Designing a minibinder for a Vibrio family 3 solute-binding protein

The site on this Vibrio protein, a family 3 extracellular solute-binding protein, poses a problem of mixed chemistry. Arginines are scattered around a surface where serines, amides and a glutamate lie beside leucines and a methionine, so a binder has to accommodate charged, polar and nonpolar groups at close quarters. None of the binders here has been made or assayed, and all structures and binding effects are computed.

Target sequence: MWRSLFFTTIFLCSYPVWAAYQLQQPVVASCSERTYAYVQDDIIHGISYEVVKAVFERADIPFQYRILPWARIYNYGLHRENFLVACLGKTPEREGRFQWVGAVNHKLSIYFYGLTSNAITVNSLEEMKQYKIGVLRGSYYEDFLIRNHFPRESIHAVSSTEQTLLMLTGRRFDFLLLEESTMSIIAKSLKIAADQYQKVLFAFHAEDYLAFSHNTSSALVERVRKAYQELAAEGVIQQIFIQEDQLKEGYHPEQ

Starting binder sequence: LEEYERLFEELKARAGEELEDFLREFQEYLEFAREYRGEPVAYEIFKDQIRDFAEDLEEEIERNA

Co-folded model of the target and the binder:
């Protein structure tokens, strides 16, 4: 710790045990790849990363940020100490299972999508129940279908968002349920033209949050909450939302 | 792909029952990658996902050992 002969004995007791403890157990923050959390040119971008960075810098807590598959993030978010889910949709099924910090995105719009070549018109959620619906496993899309009493045979949960779109184009199911901007990004990355798919029915609005597992210490969670609340009161969170919304309009997955 | 199929069998033999869900997901990635083997864009994406998932699963096995 002490590295200079210029630092005499005067610094011997300046390092508290708390600081050493913090260096041994860093927080891992994570989100799956989407418009508000992505890597471009080996640099992490997006509103989720910028909010996490600002909050943890204010709290003076070291962290790592990782883009991971959603199933892994959700499992770690449920079970791992010092793991922060940086894109967790707040749902009735999740509300009591996590320690919530604050929003990282607002006004997400989720739609049922279909192929334009299969111009099936569906005008209600009840009518949608007769079709096969692709969703990301463990997602709030799946939770929405279950909560709305979709038949088990209608729900086709798969391991990645790319699988949902590819299986739609292969006609393995009739529709998929996905957030609007995520649909655009995945289609571009798979080189599927925007005119090959269409919005069929609006499903719901959502918000995504920062949240810790229940076995993360309440002291750590409160420090992060306080930092978030201070930045929100200062208008910094809103500045990040505005700035990152402008940047994501220029986002290209292949760059 | 054959490399990751062999790795799956190796990891399956080492994994405990608590990792059954992880093994099922890994198998799904492999089956999907095999199906899309003739689609270069999709196949490269799934190969990257398989590699990342295999590394994660191996870490979980070591943690539980």
């Amino acid at each position: 710790m002490w590295r200079s002969l210029f630092f005499t004995t005067i610094f011997l007791c300046s390092y508290p045990v708390w600081a050493a403890y913090q260096l041994q157990q860093p927080v891992v923050a994570s989100c799956s790849e989407r418009t508000y959390a992505y890597v471009q040119d080996d640099i992490i971008h997006g509103i989720s990363y910028e909010v996490v960075k600002a909050v943890f810098e204010r709290a003076d807590i070291p962290f790592q940020y990782r883009i991971l598959p959603w199933a892994r993030i959700y499992n770690y978010g449920l079970h791992r100490e010092n793991f922060l889910v940086a894109c967790l949709g707040k749902t009735p099924e999740r509300e009591g299972r996590f320690q919530w910090v604050g929003a990282v995105n607002h006004k997400l719009s989720i739609y049922f999508y279909g192929l334009t070549s299969n111009a099936i018109t569906v005008n209600s959620l009840e009518e949608m129940k007769q079709y096969k619906i692709g969703v990301l496993r463990g997602s709030y899309y799946e939770d929405f279908l279950i909560r709305n009493h979709f038949p088990r045979e209608s729900i086709h949960a798969v391991s990645s968002t790319e699988q949902t779109l590819l299986m739609l184009t292969g006609r393995r199911f009739d529709f998929l349920l996905l957030e609007e901007s995520t649909m655009s990004i995945i289609a571009k990355s798979l080189k599927i033209a925007a005119d090959q798919y269409q919005k069929v029915l609006f499903a719901f609005h959502a918000e995504d949050y920062l949240a810790f597992s229940h076995n993360t210490s309440s002291a750590l969670v409160e420090r992060v909450r306080k930092a978030y609340q201070e930045l929100a009161a200062e208008g910094v969170i809103q500045q990040i939302f505005i700035q990152e919304d402008q940047l994501k309009e220029g986002y290209h997955p292949e760059q | 792909l054959e490399e990751y199929e062999r790795l799956f069998e190796e990891l399956k033999a080492r994994a405990g029952e608590e990792l059954e869900d992880f093994l099922r997901e890994f198998q799904e990635y492999l089956e999907f990658a095999r199906e899309y083997r003739g689609e270069p864009v999709a196949y490269e994406i799934f190969k990257d996902q398989i590699r990342d998932f295999a590394e994660d699963l191996e870490e979980e096995i070591e943690r539980n050992a």

The 65-residue binder meets the target with its second and third helices. Each mutant is built on, and compared with, the working design, meaning the best sequence so far. Substitutions always refer to the binder.

E60R + R63K alters helix 3 where Glu60 forms a hydrogen bond to target Tyr76 and a salt bridge to target Arg80, and where Arg63 lies near that same arginine. Predicted binding is reduced. The mutant has no reliable modelled pose, so its contacts are unknown. Reversing the charge at 60 plausibly turns attraction into repulsion, although the two substitutions are not tested apart.

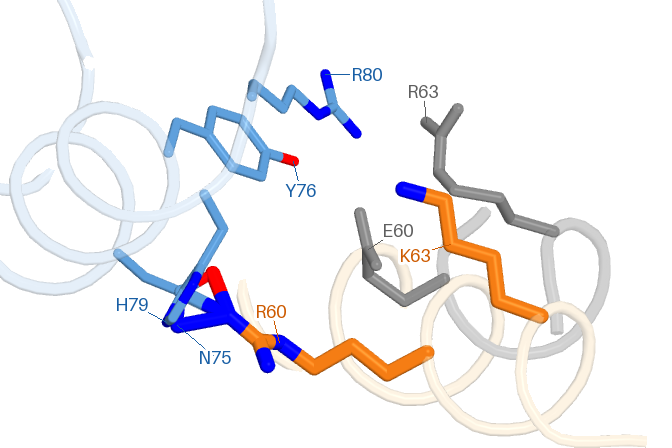
E60R + R63K near target Tyr76 and Arg80, with old side chains in gray, new ones in orange and target residues in blue. Dashes in these pictures mark polar contacts in a single prediction; the text goes by what most predictions agree on, which may be fewer bonds.

E35R + F53V replaces Glu35, which pairs with target Arg172 from helix 2, and Phe53, which makes no lasting target contact from helix 3. The pair is expected to enhance affinity greatly and becomes the working design. Arg35 now sits near the like charge of Arg172, and Val53 grazes target Arg72. Elsewhere, binder Glu25 gains a salt bridge to Arg72, and binder Arg24 rests against target Arg137 despite their shared charge. The contacts at 35 do not explain the gain. A smaller residue at 53 may let the helices settle better, but neither substitution can be credited alone.

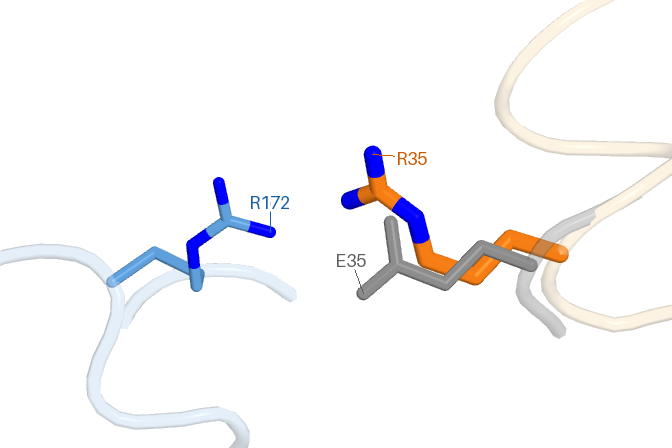
E35R beside target Arg172.

In Y36F + I45Y, the original Tyr36 lies against target Leu166 and hydrogen-bonds to its backbone, while Ile45 touches target Glu162 and Leu190. This combination is predicted to be deleterious. Phe36 keeps the nonpolar contact but has no hydroxyl for the hydrogen bond. Tyr45 bonds to Glu162 and leaves Leu190, while binder Gln49 loses its own bond to Glu162. The new polar contact apparently fails to repay these losses.

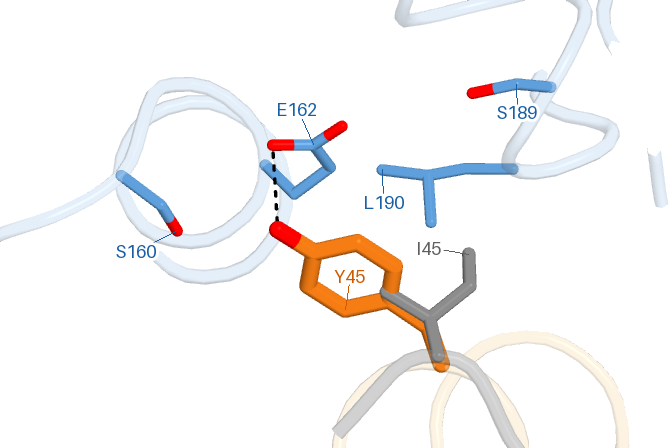
I45Y among target Ser160, Glu162, Ser189 and Leu190.

D21L + R63D changes Asp21, which only brushes target Asn75, and Arg63, the neighbor of target Arg80. Predicted binding is sharply reduced. Leu21 packs against target Arg72 and Asn75, Asp63 finds no stable partner, and binder Tyr29 slips off target Ser160. Added packing and removal of a like charge both look helpful, so the contacts give little account of a loss this large.

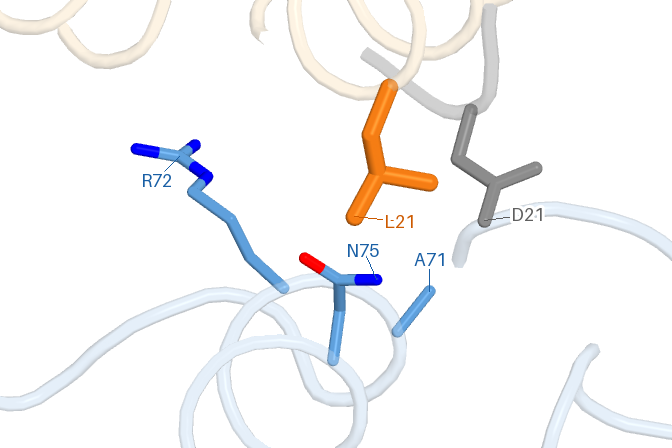
D21L near target Ala71, Arg72 and Asn75.

F22Y + V41L involves two nonpolar contacts: Phe22 against target Arg72 and Tyr76, and Val41 against target Leu190 and Lys191. The mutant is expected to reduce affinity. Tyr22 makes only a glancing contact with target Asn75, and Leu41 retains just Lys191. Both side chains are larger yet pack less, which suggests that the originals fit their spaces better.

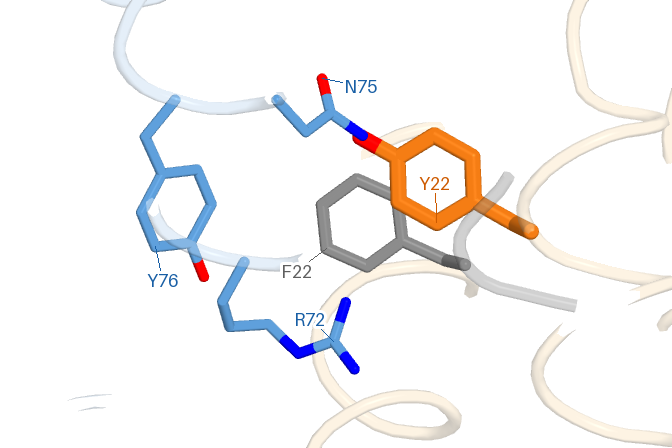
F22Y with target Arg72, Asn75 and Tyr76.

D56Y replaces a helix 3 aspartate that both lies against target Arg72 and forms a salt bridge with it. The substitution is predicted to be strongly deleterious. Tyr56 contacts Arg72 and Tyr76 and hydrogen-bonds to Asn75 on the target, but it cannot supply a negative charge. Binder Phe22 and Glu25 also lose hold of Arg72, so the ring probably disturbs the whole arrangement around this arginine.

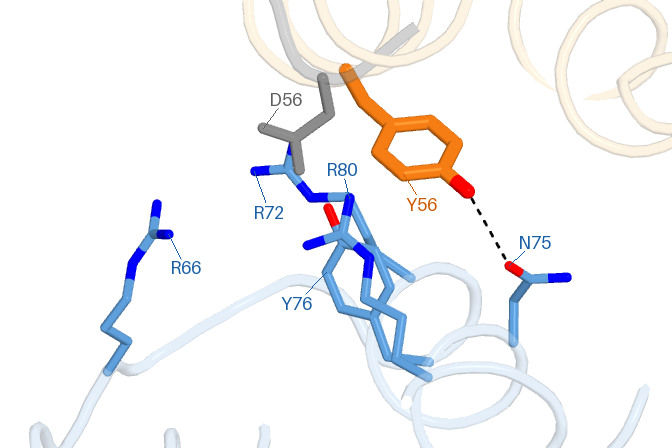
D56Y amid target Arg66, Arg72, Asn75, Tyr76 and Arg80.

I50L swaps isomers at a helix 3 position with no persistent target contact. Predicted binding is reduced. Leu50 does not engage the target either, so the interface offers no explanation; a change in the binder's internal packing is one possibility.

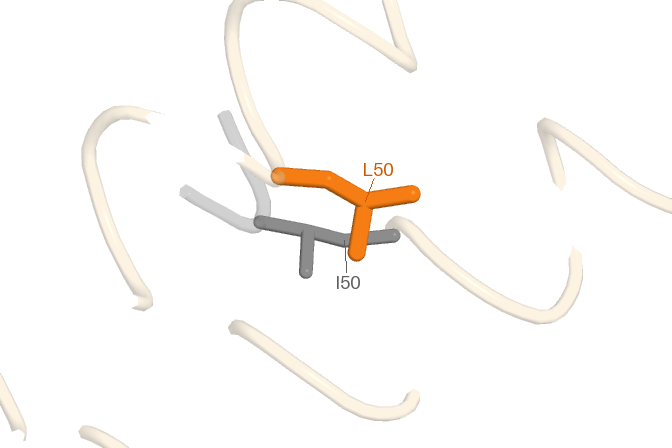
I50L, with no target residue close enough to be drawn.

D56W puts tryptophan in place of the aspartate paired with target Arg72. It is expected to reduce affinity substantially. The indole lies against target Ala71, Arg72 and Tyr76, but the salt bridge is gone and binder Tyr29 loses contact with target Ser160 and Gln163. As with tyrosine, aromatic surface seems a poor exchange for a small carboxylate here.

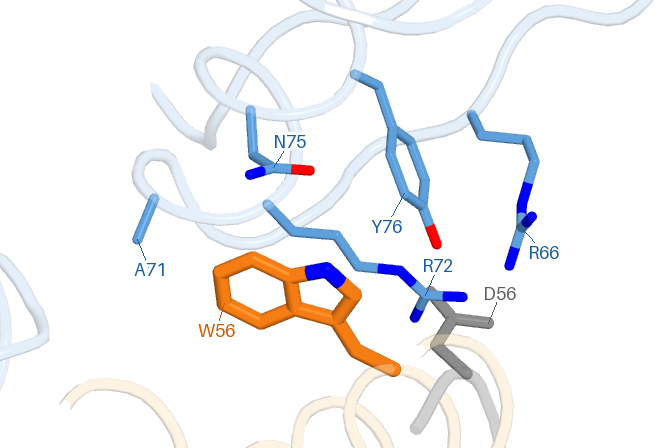
D56W beside target Arg66, Ala71, Arg72, Asn75 and Tyr76.

Y29K + F46D puts charges in place of two rings. Tyr29 covers target Ser159, Ser160 and Gln163, and Phe46 rests on target Gln163 and Leu166. Predicted binding is greatly reduced, and the modelled placement is too uncertain to assign contacts. A likely reason is that central packing is lost while the new charges would be costly to bury.

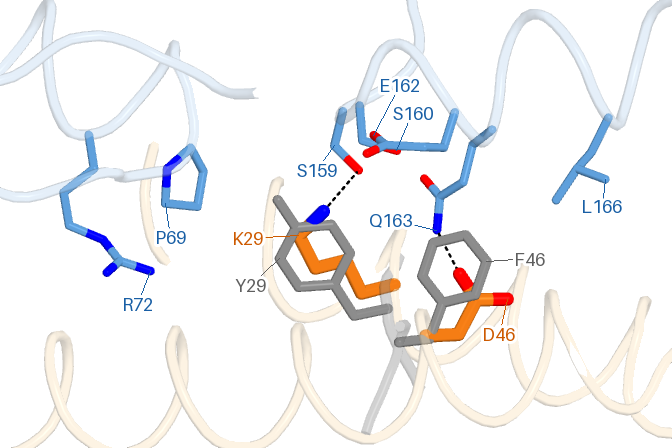
Y29K + F46D with target Pro69, Arg72, Ser159, Ser160, Glu162, Gln163 and Leu166.

Y29I changes only the tyrosine over target Ser159, Ser160 and Gln163. This is predicted to be highly deleterious. Ile29 hardly reaches Ser159 and Gln163, and binder Arg24 comes away from target Arg137, although binder Glu60 gains a hydrogen bond to target Tyr76. Hydrophobicity alone is evidently insufficient, and the position probably needs the reach and flat face of a ring.

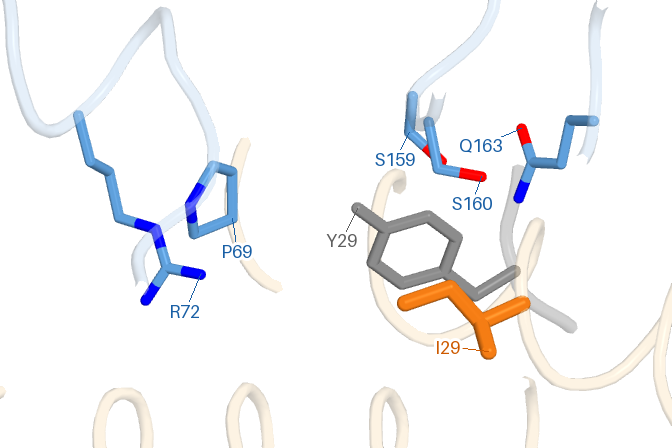
Y29I near target Pro69, Arg72, Ser159, Ser160 and Gln163.

F22W + E25T alters neighboring turns of helix 2. Phe22 lies on target Arg72 and Tyr76, while Glu25 pairs with Arg72 and touches target Ser159. A large reduction in affinity is expected. Trp22 keeps only Arg72, and Thr25 keeps only Ser159. The missing salt bridge, the missing Tyr76 contact, or both could be responsible.

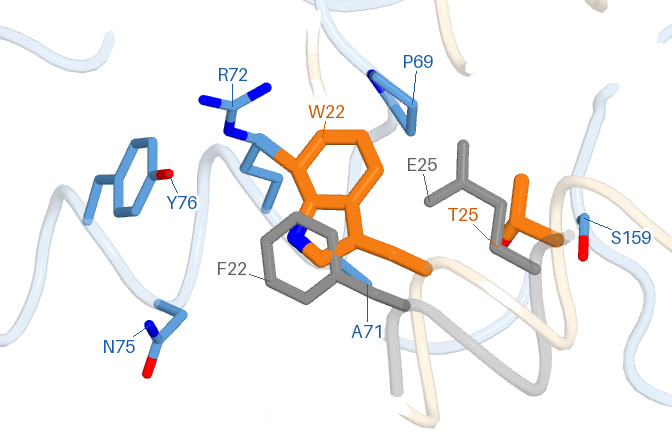
F22W + E25T with target Pro69, Ala71, Arg72, Asn75, Tyr76 and Ser159.

E28K + E60V removes two acids. Glu28 forms a salt bridge with target Arg137 and hydrogen-bonds to the side chain and backbone of target Ser159, and Glu60 pairs with target Arg80. Predicted binding is severely reduced, and no dependable pose emerges. Losing charge partners on both helices, while adding a positive charge near Arg137, probably leaves the binder poorly anchored.

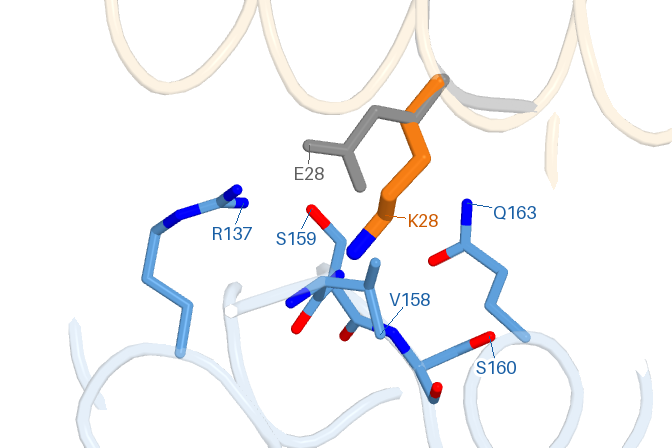
E28K, laid onto the earlier design's pose, near target Arg137, Val158, Ser159, Ser160 and Gln163.

Q49F replaces the helix 3 glutamine that hydrogen-bonds to target Glu162. The substitution is predicted to be beneficial and joins the working design. Phe49 packs against target Pro69 and Glu162, while binder Ile45 loses its packing on Glu162. Rings often sit well against proline, and this contact may be worth more than a hydrogen bond that must compete with water.

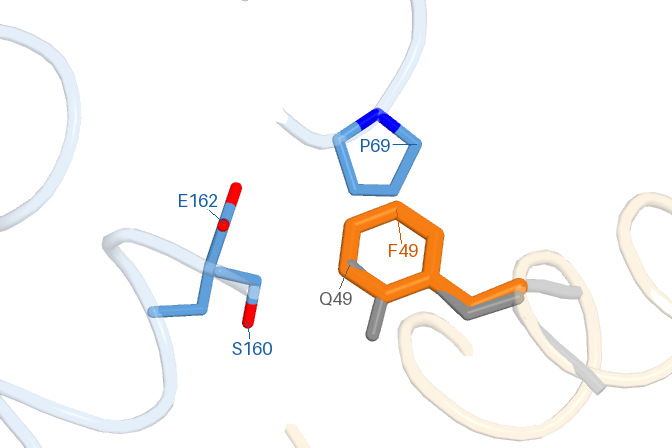
Q49F with target Pro69, Ser160 and Glu162.

D52S, one turn farther along, removes an aspartate that forms salt bridges with target Arg66 and Arg72. Predicted binding is improved, and the substitution is kept. Ser52 hydrogen-bonds to Arg72, and binder Phe49 now also reaches target Ser160. With binder Asp56 available to pair with both arginines, a second acid may be redundant, and a small neutral residue may allow a closer fit.

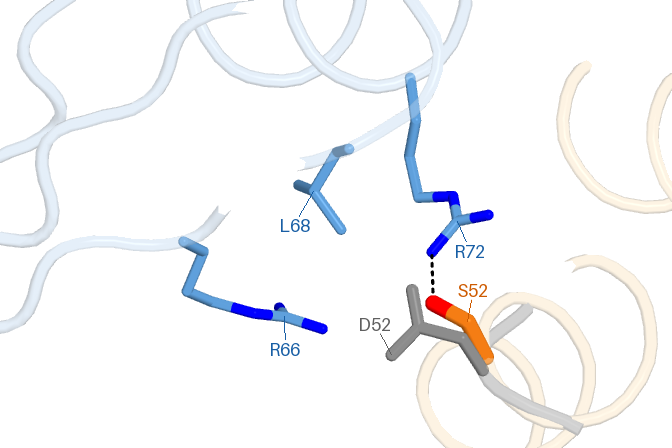
D52S near target Arg66, Leu68 and Arg72.

I45A + D56T changes Ile45, by now only lightly touching target Arg34, Glu162, Ser189 and Leu190, and Asp56, which pairs with target Arg66 and Arg72 and both bonds to and lies against target Tyr76. The mutant is expected to reduce affinity markedly. Ala45 has no lasting contact. Thr56 hydrogen-bonds to Arg72 and touches both it and Tyr76, but the salt bridges are lost. This agrees with the other replacements of Asp56, although I45A may contribute.

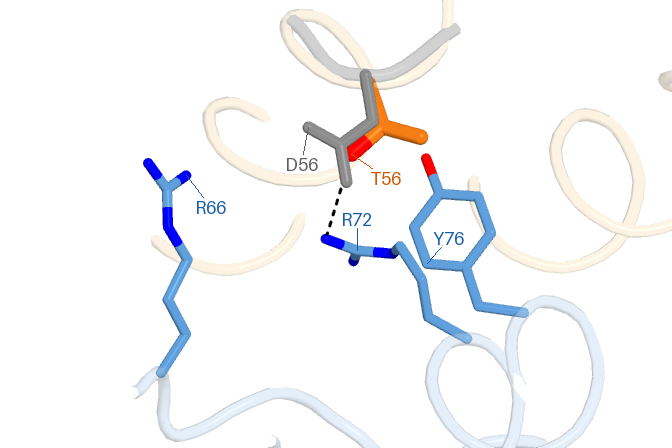
D56T with target Arg66, Arg72 and Tyr76.

The best design overall carries E35R + F53V + Q49F + D52S. Its predicted binding is greatly improved over the start, and its interface is modelled with confidence.

Final binder sequence: LEEYERLFEELKARAGEELEDFLREFQEYLEFARRYRGEPVAYEIFKDFIRSVAEDLEEEIERNA

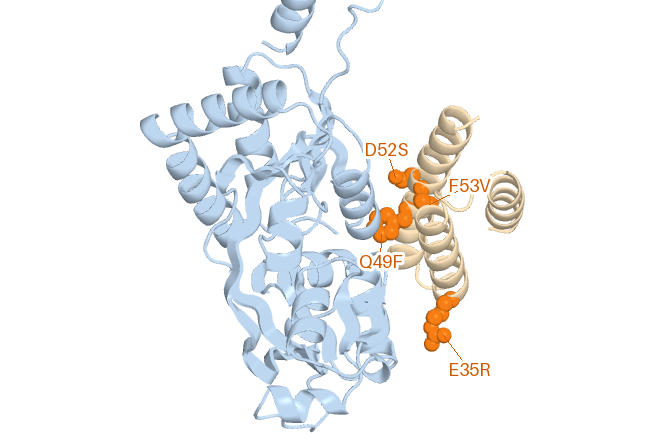
The final complex, with the target in pale blue, the binder in pale orange and the side chains that differ from the start as orange spheres.

The predictions favor a binder with an aromatic center and well-placed acids around it. Binder Tyr29 and Phe49 cover target Pro69 and the Ser159 to Gln163 stretch, while Phe32, Tyr36 and Phe46 gather around target Leu166. Binder Phe22 and Val41 pack at either side. The acids are Asp56 for target Arg66 and Arg72, Glu25 for Arg72, Glu28 for Arg137 and Glu60 for Arg80. Single substitutions support Tyr29, Phe49, Ile50, Ser52 and Asp56 most directly; the other positions rest on paired changes or modelled contacts alone.

Not every arginine calls for another acid, since the predictions prefer serine at 52 and accept Arg35 alongside Val53. They disfavor bulky rings at 56, isoleucine at 29, charges in the aromatic center, and changes that strip away the acids at 25, 28, 56 or 60.